The regulatory subunit of cAMP-dependent protein kinase offers a binder a mixed surface. An exposed stretch of strand alternates small, greasy and charged residues, so a partner can pair with its backbone but must also satisfy what the side chains ask for. Acidic residues sit close by, and a helical segment adds aromatic rings and more negative charge. A good partner needs grease and positive charge, each in the right place.

The target is the regulatory subunit from Desulfobacteraceae, or possibly one domain of it. In its family, this subunit holds the kinase's catalytic subunit in check until cAMP arrives.

Target sequence: MSQELELLKKNTIFSSLEPADLKHLGSLMEPFDVQEGETLANRGEEAARFFILASGTLLVAMDGGKALVMEHPGDFIAMEILSSKGKYTSTVKALEQGLVFAIQRNDFIALIQEDSPMADQIMYQWRIFLEDTAPFVEQEEATGFEYHY

The binder is a minibinder of 77 residues.

Starting binder sequence: MKVIFELKDGELTIDIDRETGKMTVTFEGDNPNIEVYKESDSKAKEQIFYVGNKKVEYRLINGRKYFDVEDYKPEKQ

The complexes are computed models, and the verdicts on binding are read from those models, not from any experiment. Whether any of these designs binds in reality is unknown.

In the starting model, the binder's last strand does much of the work. Its Lys65, Phe67 and Val69 form backbone hydrogen bonds with the target's Val69, Ala67 and Gly65. The binder's first strand lays Met1, Val3 and Phe5 against greasy target residues, while Arg18, Arg64, Lys65 and Asp68 make salt bridges around them. Each mutation below is made on the parent sequence, meaning the best design so far.

## Variant 1: R18K

It is through R18K that the binder is modified, and its predicted affinity for the target holds steady. Binder residue 18 lies in a loop facing the target's Thr57, Glu71 and Glu96. Arg18 hydrogen-bonds to Thr57 and pairs with both glutamates; Lys18 keeps only the salt bridge to Glu96. Elsewhere, the binder's Arg64 loses its salt bridge to target Glu80 and its contact with Phe129. Keeping the positive charge near Glu96 may be enough here. The parent sequence stays as it is.

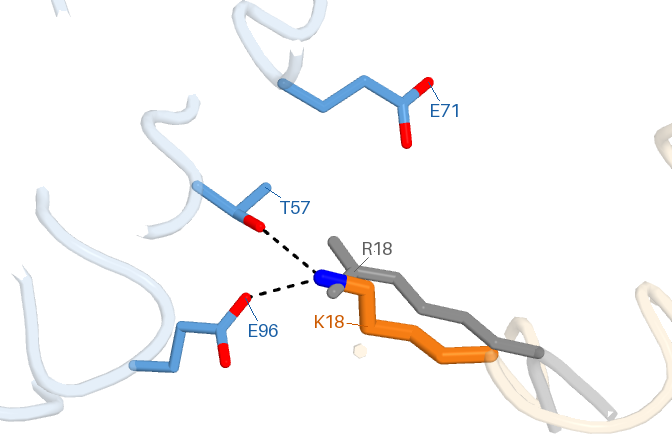
R18K, with the old side chain in gray, the new one in orange and the target's Thr57, Glu71 and Glu96 in blue. The close-ups each come from a single predicted structure, whose polar contacts are dashed; the description keeps to bonds found in a majority of the models.

## Variant 2: R18F

Owing to R18F, the complex weakens in the prediction. The same loop position now carries an aromatic ring instead of a charge. Arg18's hydrogen bond to target Thr57 and its salt bridges to Glu71 and Glu96 have no replacement, and the model no longer places the binder reliably. A likely reason is that a greasy ring suits this polar, acidic corner poorly. The mutation is dropped.

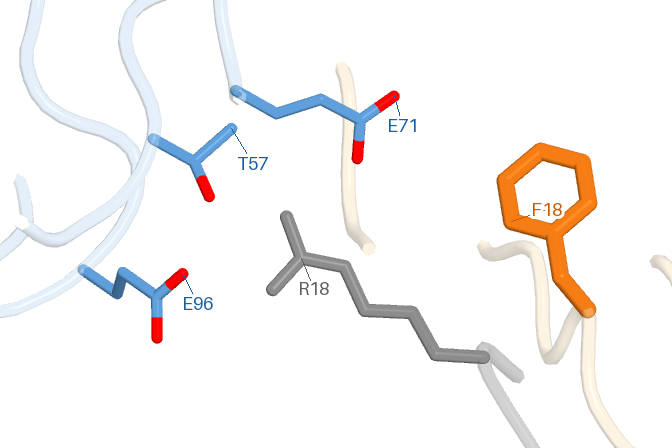
R18F laid onto the earlier design's pose, near the target's Thr57, Glu71 and Glu96.

## Variant 3: F67L

Consider F67L, which tends to worsen binding, and by a large margin in the prediction. Phe67 sits in the middle of the binder's last strand, where its backbone hydrogen-bonds with the backbone of the target's Ala67. With Leu67 the modelled docking becomes unreliable and that pairing can't be counted on. Leucine has a backbone too, so the listed contact alone doesn't explain the loss; perhaps the strand depends on the larger aromatic side chain. Phe67 stays in the parent sequence.

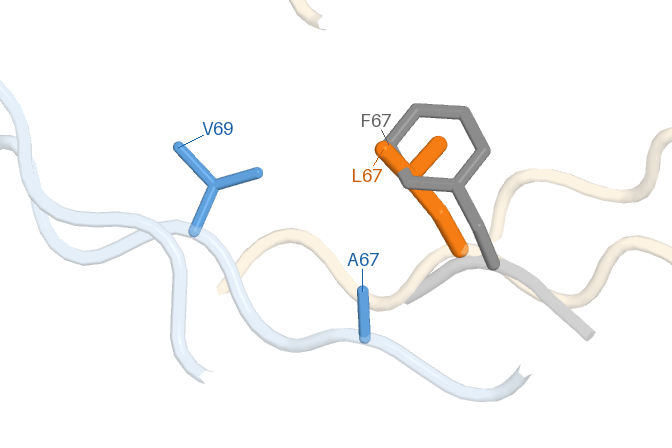
F67L, with the target's Ala67 and Val69.

## Variant 4: G63Y

It is through G63Y that the binder is modified, and its predicted affinity for the target falls sharply. Gly63 is in the loop just before the last strand, and in the parent it makes only a marginal contact with target His72. Tyr63 puts a large side chain where there was none, and the prediction loses its grip on how the two proteins fit together. The likeliest reason is size: this tight spot next to the pairing strand may have no room for a bulky ring. The parent sequence keeps its glycine.

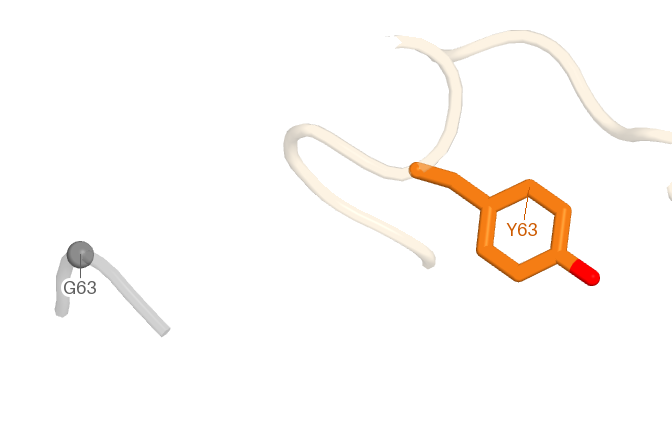
G63Y laid onto the earlier design's pose, with no target residue close enough to be drawn.

## Variant 5: M1F

Owing to M1F, the complex stays about as strong as before, according to the model. Met1 opens the binder's first strand and rests against the target's Val69 and Leu95. Phe1 touches the same two residues. Both side chains are large and greasy, which probably makes them interchangeable against this pair. The parent sequence is unchanged.

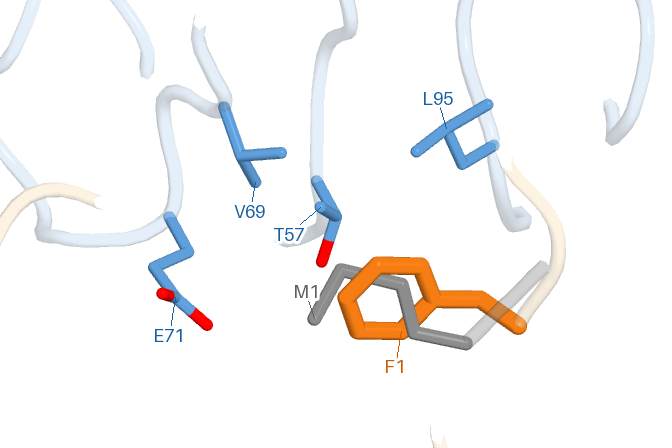
M1F, with the target's Thr57, Val69, Glu71 and Leu95.

## Variant 6: K65G

Consider K65G, which tends to worsen binding, again by a large predicted margin. Lys65 does several jobs on the binder's last strand: its backbone pairs with target Val69, its side chain lies against that same valine, and its charge meets Glu71. Gly65 has no side chain to do the last two, and no dependable pose comes out of the model. Losing both the charge and the greasy contact plausibly accounts for the drop. Lys65 is kept.

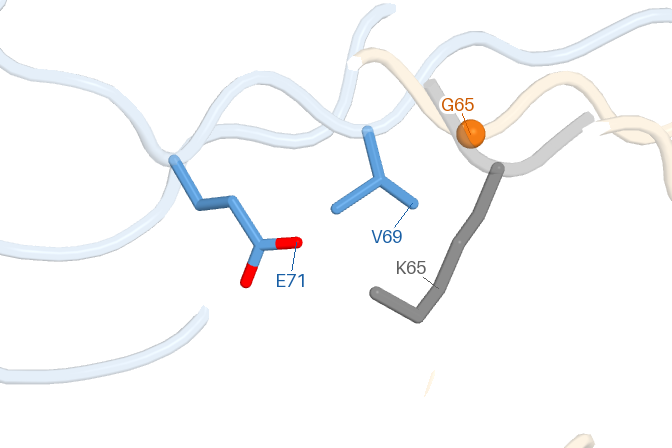
K65G, with the target's Val69 and Glu71.

## Variant 7: I34E

It is through I34E that the binder is modified, and its predicted affinity for the target rises. Residue 34 is in a binder loop with no steady contact to the target, either as isoleucine or as glutamate. Other contacts even thin out: Met1 no longer rests on target Val69, and Arg64 loses its salt bridge to Glu80. The contacts therefore don't explain the gain. I34E joins the parent sequence.

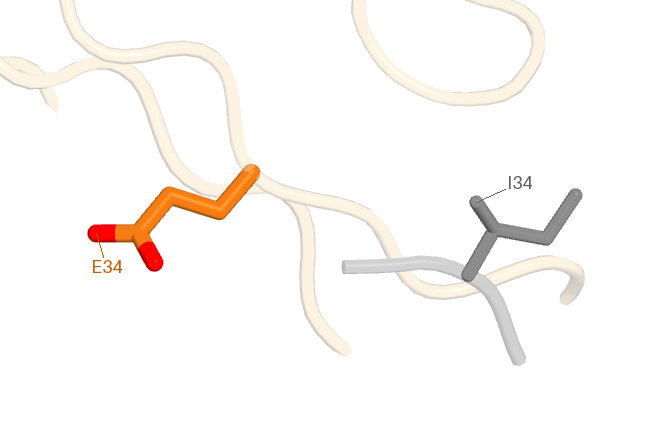
I34E, with the old binder laid onto the new pose and no target residue close enough to be drawn.

## Variant 8: K54Y

Owing to K54Y, the complex stays intact as before, by the model's estimate. Residue 54 is on the binder's sixth strand and has no steady partner on the target, whether lysine or tyrosine. Some contacts rearrange around it: Met1 regains target Val69, Ile61 reaches Asp132 and Asn62 reaches Phe129, while Lys65 no longer lies against Val69. These small gains and losses may simply offset one another. The parent sequence keeps Lys54.

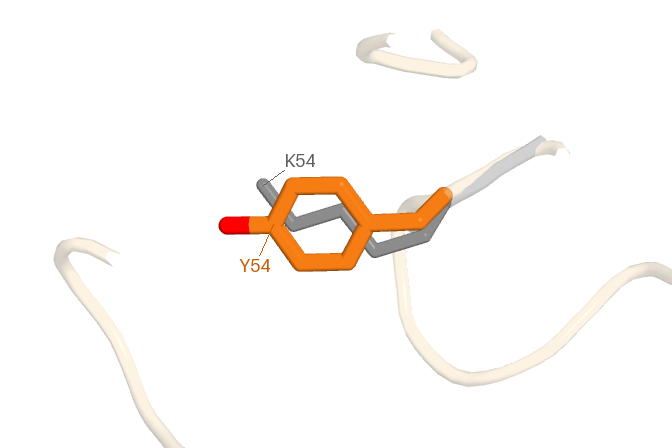
K54Y, with no target residue close enough to be drawn.

## Variant 9: D68E

Consider D68E, which tends to leave binding alone in the prediction. Asp68, on the binder's last strand, both touches the target's Lys66 and forms a salt bridge with it. Glu68 still touches Lys66, but the salt bridge is no longer seen. The two acids carry the same negative charge, so both probably remain compatible with the lysine. Asp68 stays.

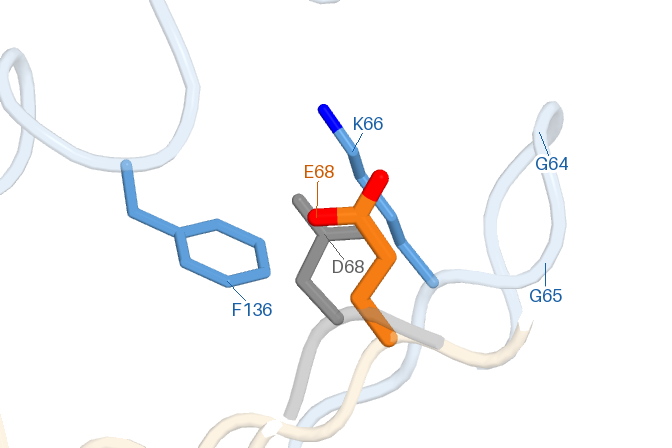
D68E, with the target's Gly64, Gly65, Lys66 and Phe136.

## Variant 10: V3M

It is through V3M that the binder is modified, and its predicted affinity for the target rises. Val3, on the binder's first strand, touches the target's Leu59. Met3 holds that contact and adds Leu95, and the neighboring Phe5 now meets Leu59 as well. The longer, still greasy side chain probably covers more of this leucine-rich patch. V3M is carried forward alongside I34E.

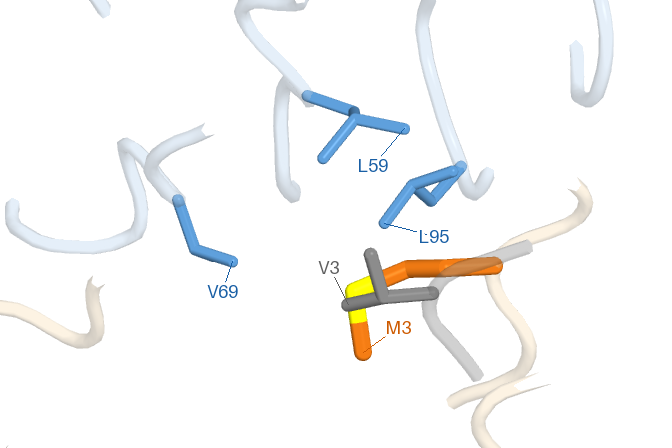
V3M, with the target's Leu59, Val69 and Leu95.

## Variant 11: D68E

Owing to D68E, now tried beside Met3, the complex again holds about level in the prediction. The contacts change as they did before: Asp68 touches and salt-bridges target Lys66, while Glu68 only touches it. The new residue on the first strand doesn't make this position any more sensitive, and the shared negative charge remains the simplest explanation. The parent sequence is unchanged.

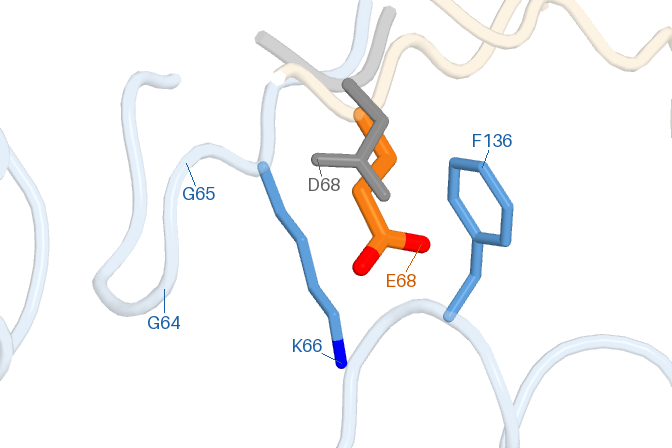
D68E in the Met3 parent, with the target's Gly64, Gly65, Lys66 and Phe136.

## Variant 12: R18K

Consider R18K in the updated parent, where it tends to leave predicted binding alone. Arg18 now hydrogen-bonds to target Thr57 and pairs with Glu96, but not with Glu71. Lys18 gives up the Thr57 hydrogen bond and keeps the Glu96 salt bridge. As in the first parent, the preserved positive charge may be what keeps things level. Arg18 remains.

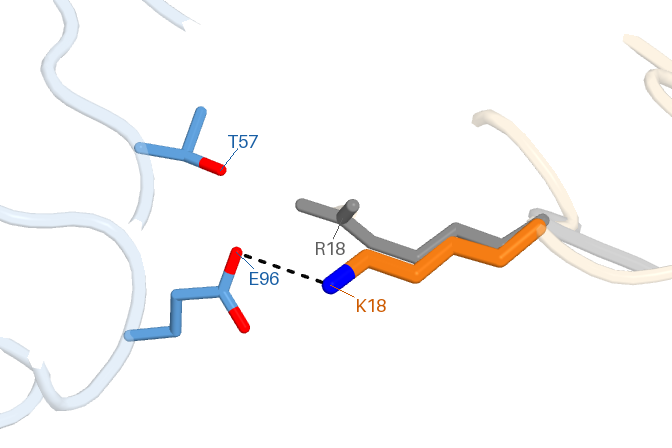
R18K in the updated parent, with the target's Thr57 and Glu96.

## Variant 13: R18Q

It is through R18Q that the binder is modified, and its predicted affinity for the target holds steady. This time the charge goes too. Gln18 loses both the hydrogen bond to Thr57 and the salt bridge to Glu96, and comes only marginally close to target Glu71. So the charge at this loop position looks helpful at most, not essential; a polar side chain may be all the acidic corner requires. The parent sequence keeps Arg18.

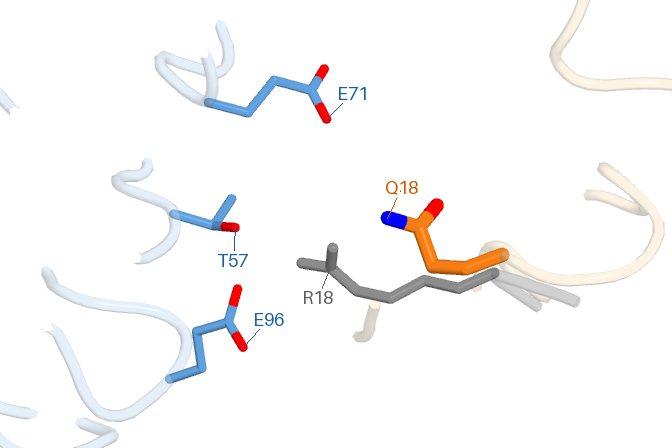
R18Q, with the target's Thr57, Glu71 and Glu96.

## Variant 14: F5Y

Owing to F5Y, the complex weakens in the prediction. Phe5, on the binder's first strand, lies against the target's Leu59 and Ala67. Tyr5 keeps Ala67 but loses Leu59. Tyrosine is still aromatic, so the likely culprit is its added hydroxyl, a polar group in a greasy setting. Phe5 is retained.

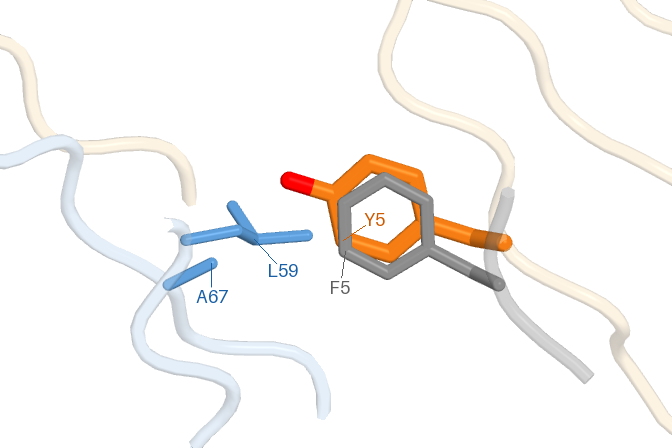
F5Y, with the target's Leu59 and Ala67.

## Variant 15: V69I

Consider V69I, which tends to improve binding in the prediction. Residue 69 is near the end of the binder's last strand, where its backbone hydrogen-bonds with the backbone of the target's Gly65. Ile69 makes the same bond, and no other contact change is seen. Isoleucine is slightly larger and greasier than valine, but the contacts don't show how that helps. V69I enters the parent sequence with I34E and V3M.

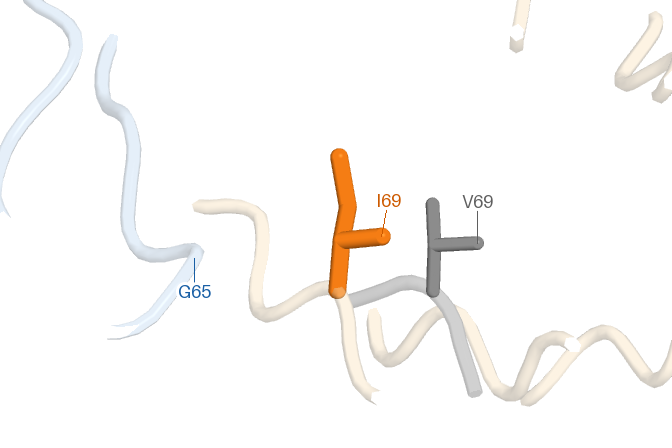
V69I, with the target's Gly65.

## Variant 16: D68E

It is through D68E that the binder is modified, and its predicted affinity for the target holds steady. In this parent, Asp68 forms a salt bridge with target Lys66; Glu68 touches that lysine without the salt bridge. With Ile69 next door, the position behaves as it does in the earlier parents, which fits the idea that either acid suits Lys66. Asp68 stays.

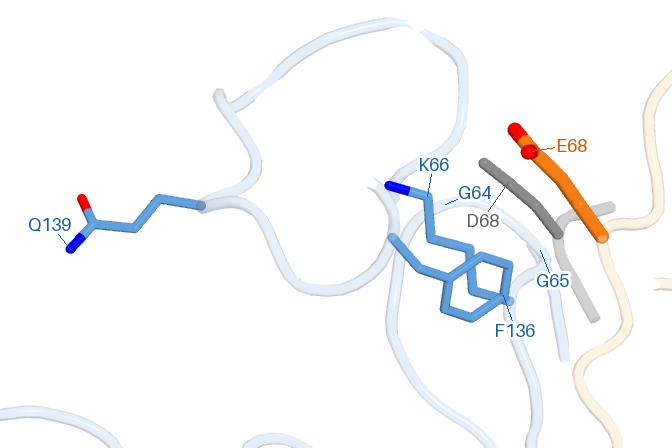
D68E in the Ile69 parent, with the target's Gly64, Gly65, Lys66, Phe136 and Gln139.

## Variant 17: R59H

Owing to R59H, the complex is modelled in a shifted pose, yet its predicted strength is about the same. Arg59, on the binder's sixth strand, hydrogen-bonds to the backbone of target Pro135 and lies against Phe136 and Gln139. His59 has no steady contact with the target. The shorter side chain may not reach as far, and the shifted pose perhaps makes up for the loss. The parent sequence keeps Arg59.

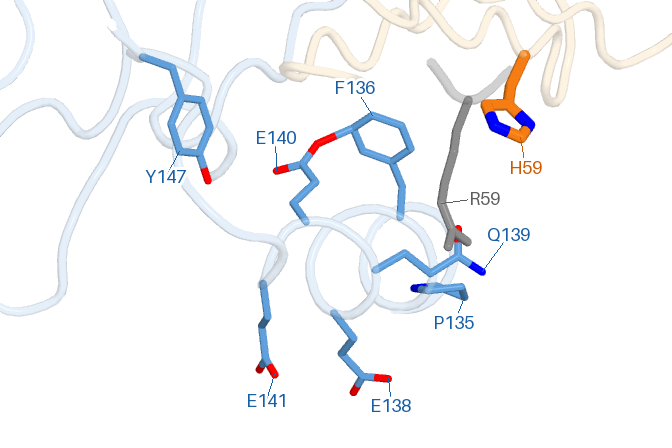
R59H, with nearby target residues including Pro135, Phe136 and Gln139.

## The final design

The best design is the parent sequence as it now stands, with I34E, V3M and V69I. It is predicted to bind far better than the starting binder, through a confidently modelled interface.

Final binder sequence: MKMIFELKDGELTIDIDRETGKMTVTFEGDNPNEEVYKESDSKAKEQIFYVGNKKVEYRLINGRKYFDIEDYKPEKQ

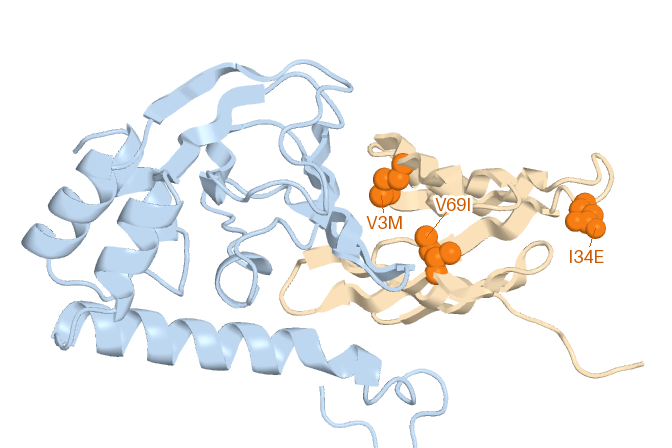
The whole final complex, with the target in pale blue, the binder in pale orange and the side chains that differ from the start as orange spheres.

## What this target wants

The predictions favor a binder that pairs its last strand with the target's exposed strand and keeps that strand's key side chains. Phe67 should stay aromatic, since even leucine is costly. Lys65 should keep a side chain that can both lie against target Val69 and answer Glu71; only glycine is tried there, so other basic residues remain an open question. At position 69, isoleucine is favored over valine, for reasons the contacts don't reveal.

The first strand needs grease. Methionine at position 3 spans the target's Leu59 and Leu95, phenylalanine at position 5 is favored over tyrosine, and position 1 accepts methionine or phenylalanine equally.

Around the edges, charge and polarity matter more than exact shape. Position 18, near the target's glutamates, takes arginine, lysine or glutamine but not phenylalanine. Position 68, opposite target Lys66, takes either acid. Arg59 makes good-looking contacts, yet histidine there costs little in the prediction, so a contact in a model isn't proof of its importance.

Two things are best avoided: bulk at Gly63, beside the pairing strand, and greasy side chains in the acidic corner. Finally, the gain from glutamate at position 34 is a reminder that residues away from the interface can also matter, even when the model doesn't show why.